# Mutating a minibinder against bacterial RNA polymerase subunit alpha

An arginine projects from a helix on the target, the alpha subunit of bacterial DNA-directed RNA polymerase, toward the acidic side chains of an 88-residue minibinder. All structures here are computer-generated, and all outcomes are predictions drawn from them rather than measurements.

Target sequence: MDEEAIRIRKLLRMTVDELELSVRSHNCLMAANIKTIGDLVRRDEQEMLKFRNFGRKSLSELSKILEEKGIHFGMDVDSYLRKGDD

Starting binder: EDAIERAFRANKRRGKVYKKLSPERQRALRAAFRKDRADMRALRRLAEEGGDENEIIQLQADAFDERDEALDGILDKDEIEEFYREGQ

The two are predicted to dock like this:
Amino acid sequence: MDEEAIRIRKLLRMTVDELELSVRSHNCLMAANIKTIGDLVRRDEQEMLKFRNFGRKSLSELSKILEEKGIHFGMDVDSYLRKGDD
Amino acid sequence: EDAIERAFRANKRRGKVYKKLSPERQRALRAAFRKDRADMRALRRLAEEGGDENEIIQLQADAFDERDEALDGILDKDEIEEFYREGQ
């Protein structure tokens, strides 16, 4: 069953606006030009700390929200967003 | 210091918040941003001098958490939202 993979693919294509972030976290992602959930989770946590304005509290908030949706930092996003459907 | 106040007043959203703050809160807000700017300059110099990359990343994260905590102590929730609102 690929139902979970289909769910994750759809989620990864959504904008980060769907994550219901604090205004601070949202602005940090916009300043880093991170617009989709896929763009976000393809990065690991250490890469996120390299962005300006991004502290450990914001990272912890993001990690918790991602975990609640069944995804995590450092994912192989391209494996879910395969172009040219089977 | 005057540059920070001018920047706040020149920004439509931040100026609106700033003007309504008591002088004490205005002073605290300017001090928080002066410290943040000083911290960022120090980290940039450390990086240019070949400082440890992982330590710089951790110090940067600490500085951002400190700034955000300071702002939470100065501004209420509605003021934070206006201060960070996108678009002008």

That arginine, Arg24, shares its helix with Val23, Asn27, Met30 and Ala31. The site also includes Gln46, Leu49, Lys50 and a loop, Phe51 to Gly55, leading into Arg56 and Lys57. The binder meets it with helices 4 and 5. Each round mutates the best design so far, called the reference, and is compared with it.

## Round 1: R85K

R85K leaves predicted binding about the same. Binder Arg85, in the loop after helix 5, has no steady target contact. Lysine keeps the charge and only grazes target Val23, while binder Tyr84 loses its backbone hydrogen bond to Asn27. The starting design remains the reference.

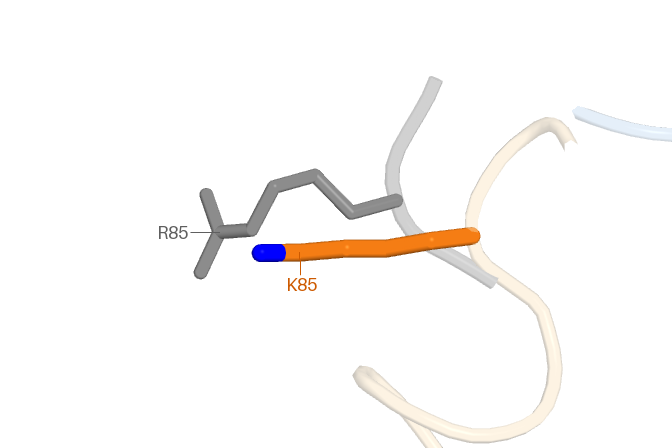
R85K, with no target residue near enough to draw; close-ups show old side chains in gray, new ones in orange and target residues in blue. Each close-up shows one of several predicted models, with close polar atoms joined by dashes; the description keeps to bonds found in a majority of the models.

## Round 2: L71K

L71K is a far poorer predicted binder and is dropped. Binder Leu71, on helix 4, only brushes target Arg24, and the variant has no reliable docked position. So light a contact explains little, but a positive charge beside the arginine is plausibly repelled.

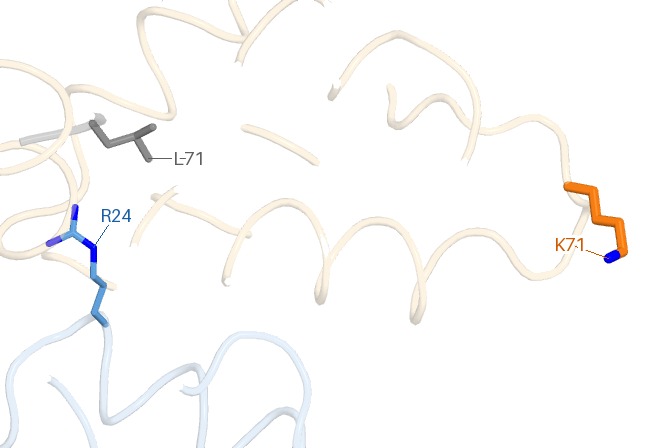
L71K overlaid on the reference pose, beside target Arg24.

## Round 3: D68R

D68R also gives a far poorer predicted binder. On helix 4, binder Asp68 lies against target Arg24, forming a salt bridge and a backbone hydrogen bond. The variant cannot be placed confidently, probably because reversing the charge turns attraction into repulsion. Aspartate stays.

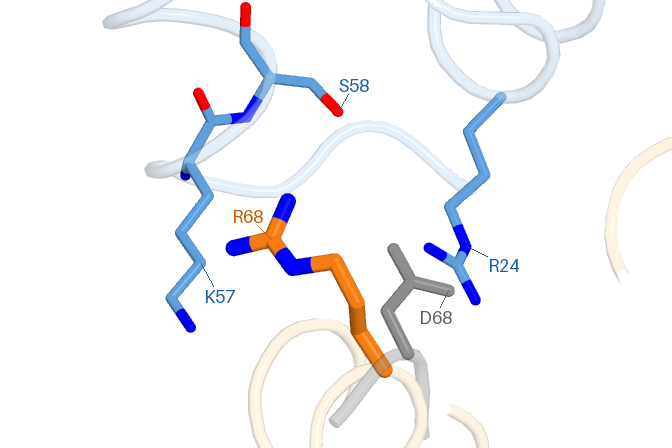
D68R overlaid on the reference pose, with target Arg24, Lys57 and Ser58.

## Round 4: E81L

With E81L, the design is a poorer predicted binder, so glutamate is kept. Binder Glu81, on helix 5, just reaches target Val23. Leucine might seem a natural partner for valine, yet the pose becomes uncertain. The contacts do not explain why.

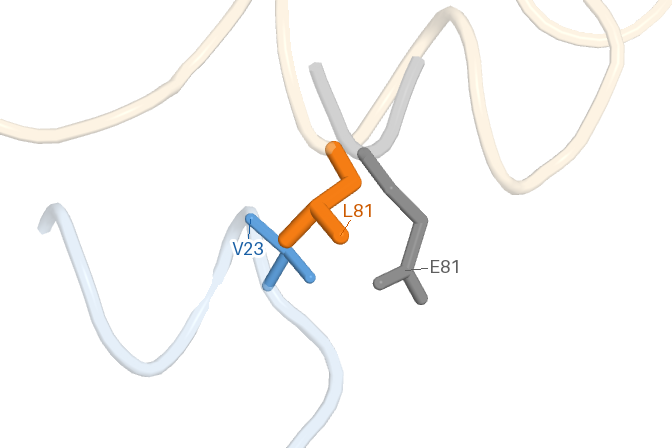
E81L beside target Val23.

## Round 5: F64R

F64R yields a poorer predicted binder and is set aside. From helix 4, binder Phe64 rests against the target loop at Arg52, Asn53 and Phe54. With arginine, no dependable pose emerges. A flexible cation is probably a poor substitute for a flat ring here, especially near Arg52.

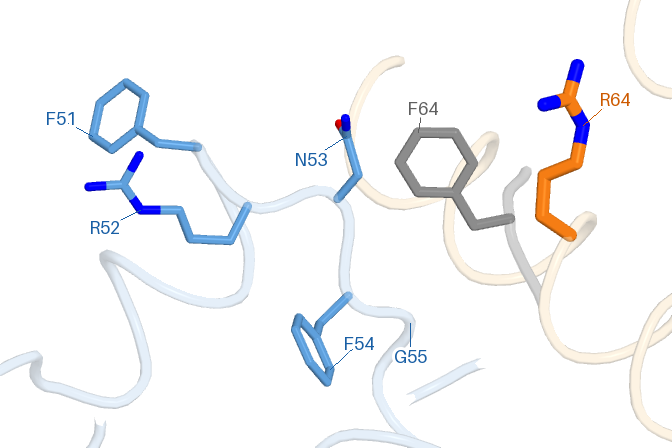
F64R against the target loop from Phe51 to Gly55.

## Round 6: I80S

The I80S variant is a poorer predicted binder. Binder Ile80, on helix 5, leans on target Arg24, and with serine the docking is uncertain. A small polar side chain may give too little nonpolar surface to the arginine or to the binder's own fold. Isoleucine remains.

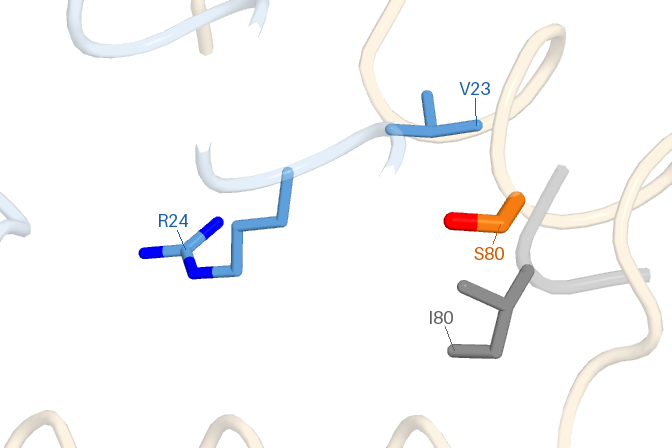
I80S near target Val23 and Arg24.

## Round 7: Q60G

Q60G makes a poorer predicted binder and is discarded. Binder Gln60 hydrogen-bonds to the backbone of target Leu49, whereas the variant lacks a trustworthy pose. Glycine has no side chain to make that bond and may also loosen helix 4.

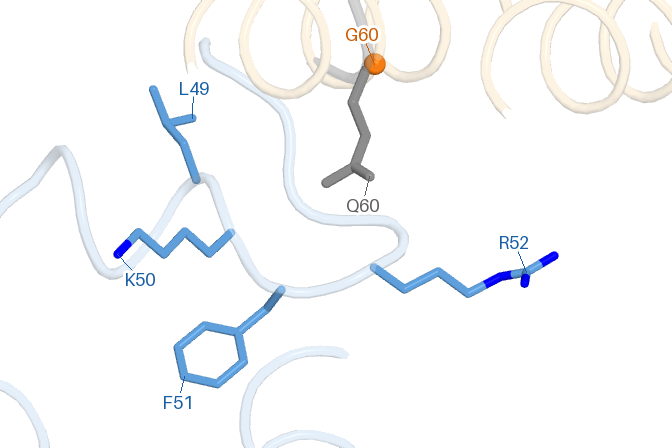
Q60G near target Leu49, Lys50, Phe51 and Arg52.

## Round 8: A61Q

A61Q is a much poorer predicted binder, and alanine is retained. Binder Ala61 sits against target Arg56 where helix 4 passes close to the target. The variant has no convincing placement, which suggests too little room for glutamine.

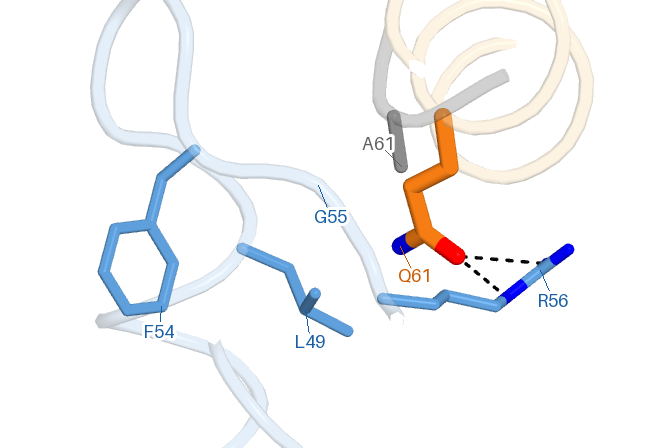
A61Q among target Leu49, Phe54, Gly55 and Arg56.

## Round 9: D72Q

D72Q produces a far poorer predicted binder and is rejected. Binder Asp72, a turn along helix 4 from Asp68, also forms a salt bridge with target Arg24. Neutral glutamine leaves the pose unresolved, suggesting that this arginine favors negative charge over mere polarity.

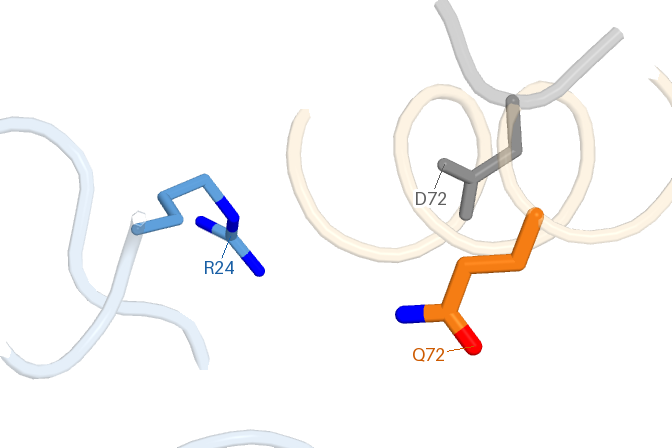
D72Q beside target Arg24.

## Round 10: E86W

E86W is a far better predicted binder and becomes the reference. In the binder's terminal loop, Glu86 only skims target Asn27 and Met30. Tryptophan settles against Met30 and Ala31, and binder Tyr84 gains packing on Asn27. The broad indole ring likely covers this nonpolar patch better than a carboxylate can.

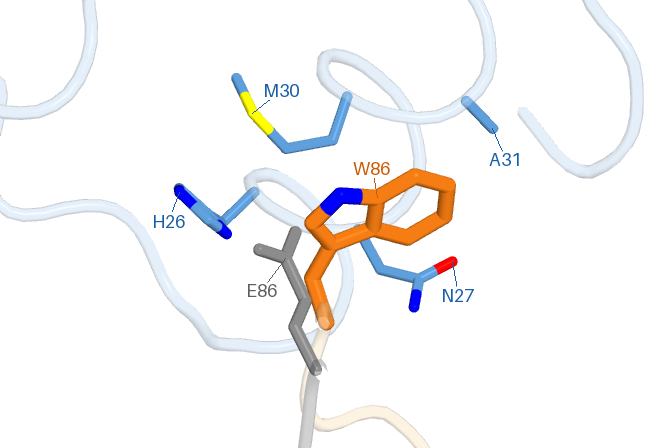
E86W with target His26, Asn27, Met30 and Ala31.

## Round 11: I57Y/F64Y/E81T/W86F

Together, I57Y/F64Y/E81T/W86F make a far poorer predicted binder, and the set is dropped. In the reference, binder Ile57 rests on target Leu49 and Lys50, Phe64 on the loop, Glu81 on Val23, and Trp86 on Met30 and Ala31. The variant cannot be docked reliably. Added bulk at 57 or a smaller ring at 86 could contribute, but this round cannot separate the causes.

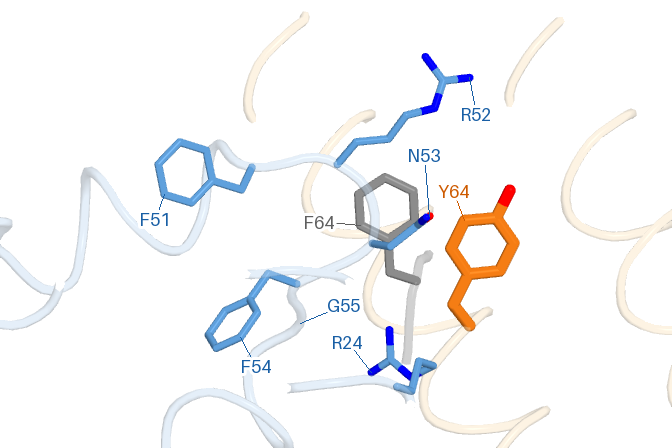
F64Y, one of this round's mutations, with target Arg24 and Phe51 to Gly55.

## Round 12: R37E

R37E is neither a clearly better nor a clearly poorer predicted binder. On binder helix 3, neither arginine nor glutamate makes steady contact with the target. Binder Ala61 picks up packing against Gly55, but the reference is unchanged.

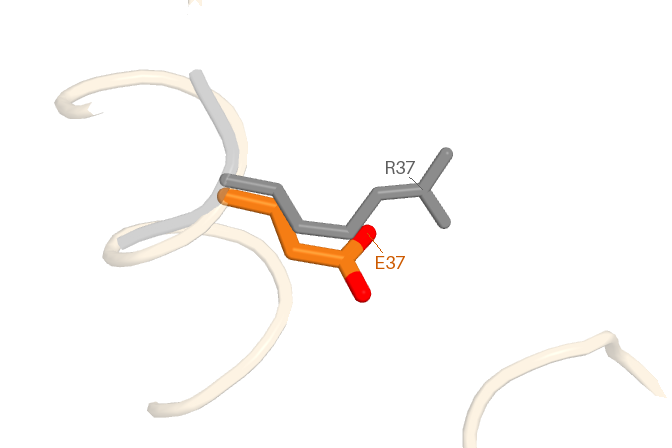
R37E, with no target residue close enough to show.

## Round 13: F64Y

Alone, F64Y gives a better predicted binder and is carried forward. Binder Tyr64 preserves the ring's packing on target Arg52, Asn53 and Phe54 and adds a hydrogen bond to the Asn53 backbone, a likely source of the gain. Elsewhere, binder Glu53 gains a salt bridge to Lys50, Gln58 a backbone hydrogen bond to Arg56, and Ala61 contact with Gly55. Round 11's loss therefore seems to stem from its other mutations or their combination.

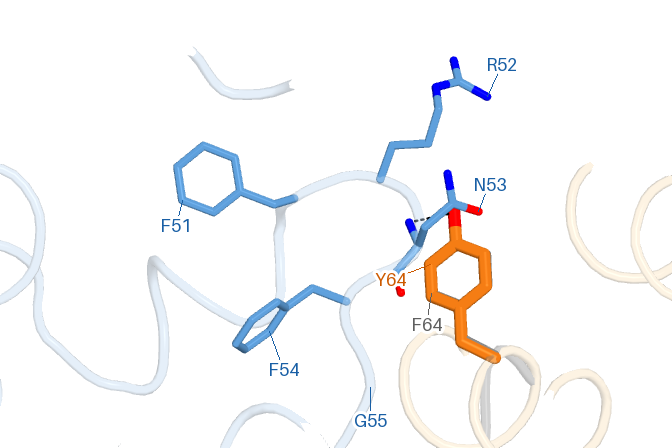
F64Y against target residues Phe51 to Gly55.

## Round 14: E1M/R37E/Q58L/L71V

E1M/R37E/Q58L/L71V is a better predicted binder, and the whole set enters the reference. Binder positions 1 and 37 have no steady target contact before or after. On helix 4, Leu58 trades glutamine's hydrogen bonds to target Arg56 for packing against it. Val71 grazes Arg24 as leucine did, while Ile80 loses its packing there. Leucine may suit the aliphatic stem of Arg56, but no single mutation can be credited.

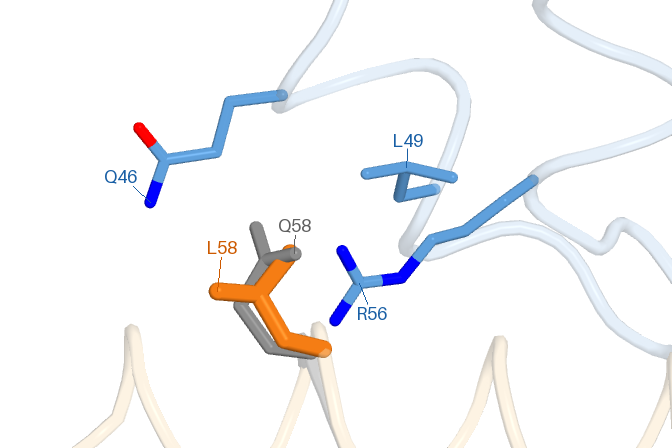
Q58L with target Gln46, Leu49 and Arg56.

## Round 15: D62Q

D62Q is a comparable predicted binder and is not adopted. On helix 4, binder Asp62 forms a salt bridge with target Arg56, while glutamine makes no lasting contact. This charge pair appears dispensable, in contrast to Asp72's with Arg24.

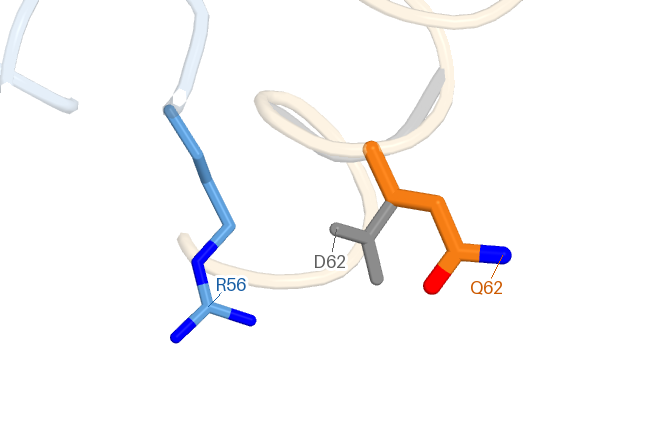
D62Q beside target Arg56.

## Round 16: D62G/D65E/Y84W/W86Y

A far poorer predicted binder results from D62G/D65E/Y84W/W86Y, so the reference stands. Binder Gly62 loses the Arg56 salt bridge. Asp65 nestles against target Gly55 and Arg56 and hydrogen-bonds to the backbone of Arg56 and Lys57, whereas the longer Glu65 only brushes that pair. Binder Asp68 also loses its backbone hydrogen bond to Arg24.

Binder Trp84 keeps tyrosine's contacts with Val23, Arg24 and Asn27, and Tyr86 still covers Met30 and Ala31 while adding Asn27. Since round 15 tolerates losing the salt bridge, suspicion falls on D65E or on glycine weakening helix 4, though neither is isolated.

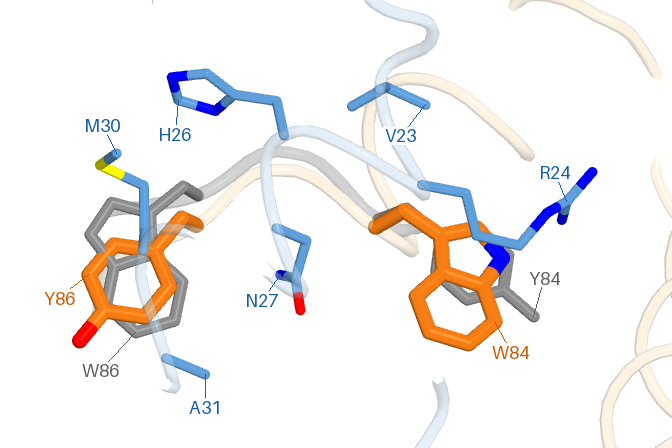
Y84W/W86Y with target Val23, Arg24, His26, Asn27, Met30 and Ala31.

## Round 17: L58F

L58F makes an equally good predicted binder, more or less. Binder Leu58 lies against target Arg56, and phenylalanine extends that contact to Leu49. The larger ring seems to fit without adding benefit, so leucine stays.

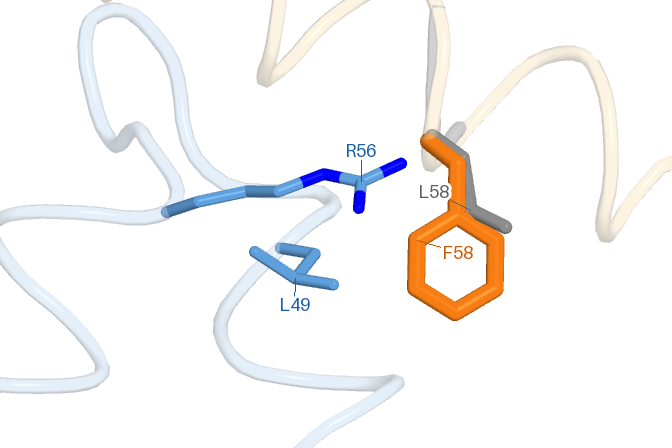
L58F with target Leu49 and Arg56.

## Round 18: R85K

On this later reference, R85K again leaves predicted binding essentially level. Arginine and lysine at binder position 85 both skim target Val23 and Asn27, consistent with a peripheral role. Arginine is kept.

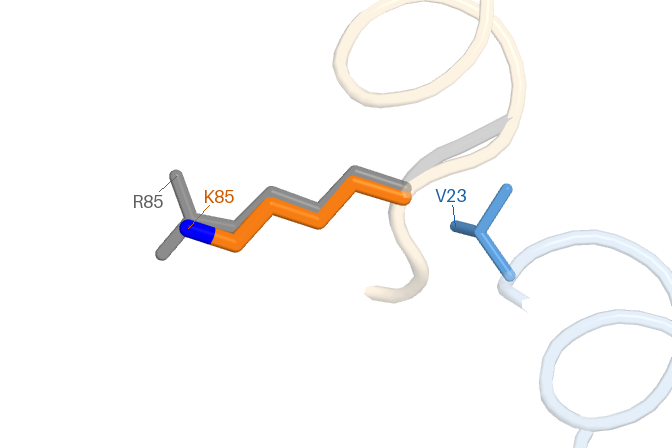
R85K near target Val23.

## The design with E1M/R37E/Q58L/F64Y/L71V/E86W

The reference from round 14 is best overall. It is a far better predicted binder than the start, with a confidently modelled interface.

Final binder: MDAIERAFRANKRRGKVYKKLSPERQRALRAAFRKDEADMRALRRLAEEGGDENEIILLQADAYDERDEAVDGILDKDEIEEFYRWGQ

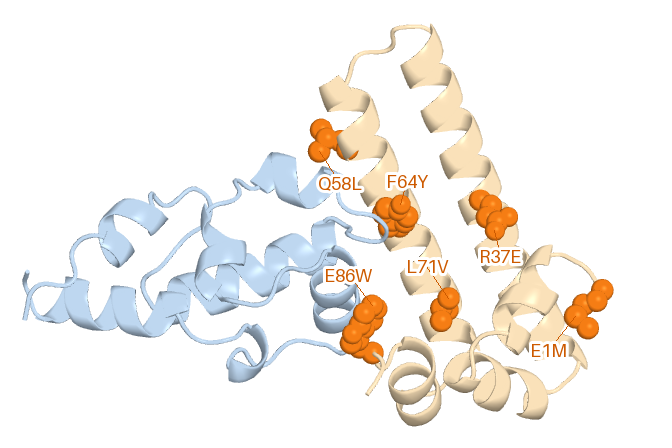
The final complex, with the target in pale blue, the binder in pale orange and side chains that differ from the start as orange spheres.

Around target Arg24, the predictions favor aspartates at binder positions 68 and 72, a nonpolar residue at 71, and Ile80 and Glu81 left in place. Along the target loop and its flanks, they favor tyrosine at 64, a small alanine at 61 and glutamine at 60 to reach the Leu49 backbone. Over Met30 and Ala31, they favor tryptophan at 86, the largest gain from a single mutation.

Binder Ile57, Asp65 and Tyr84 also carry the modelled interface and are reasonable to keep, although they are changed only in combinations. Positions 37, 58, 62 and 85 tolerate the single substitutions tried. The predictions argue against positive charge at 64, 68 or 71, neutralizing 72, adding bulk at 61, and stripping back the side chains at 60 or 80.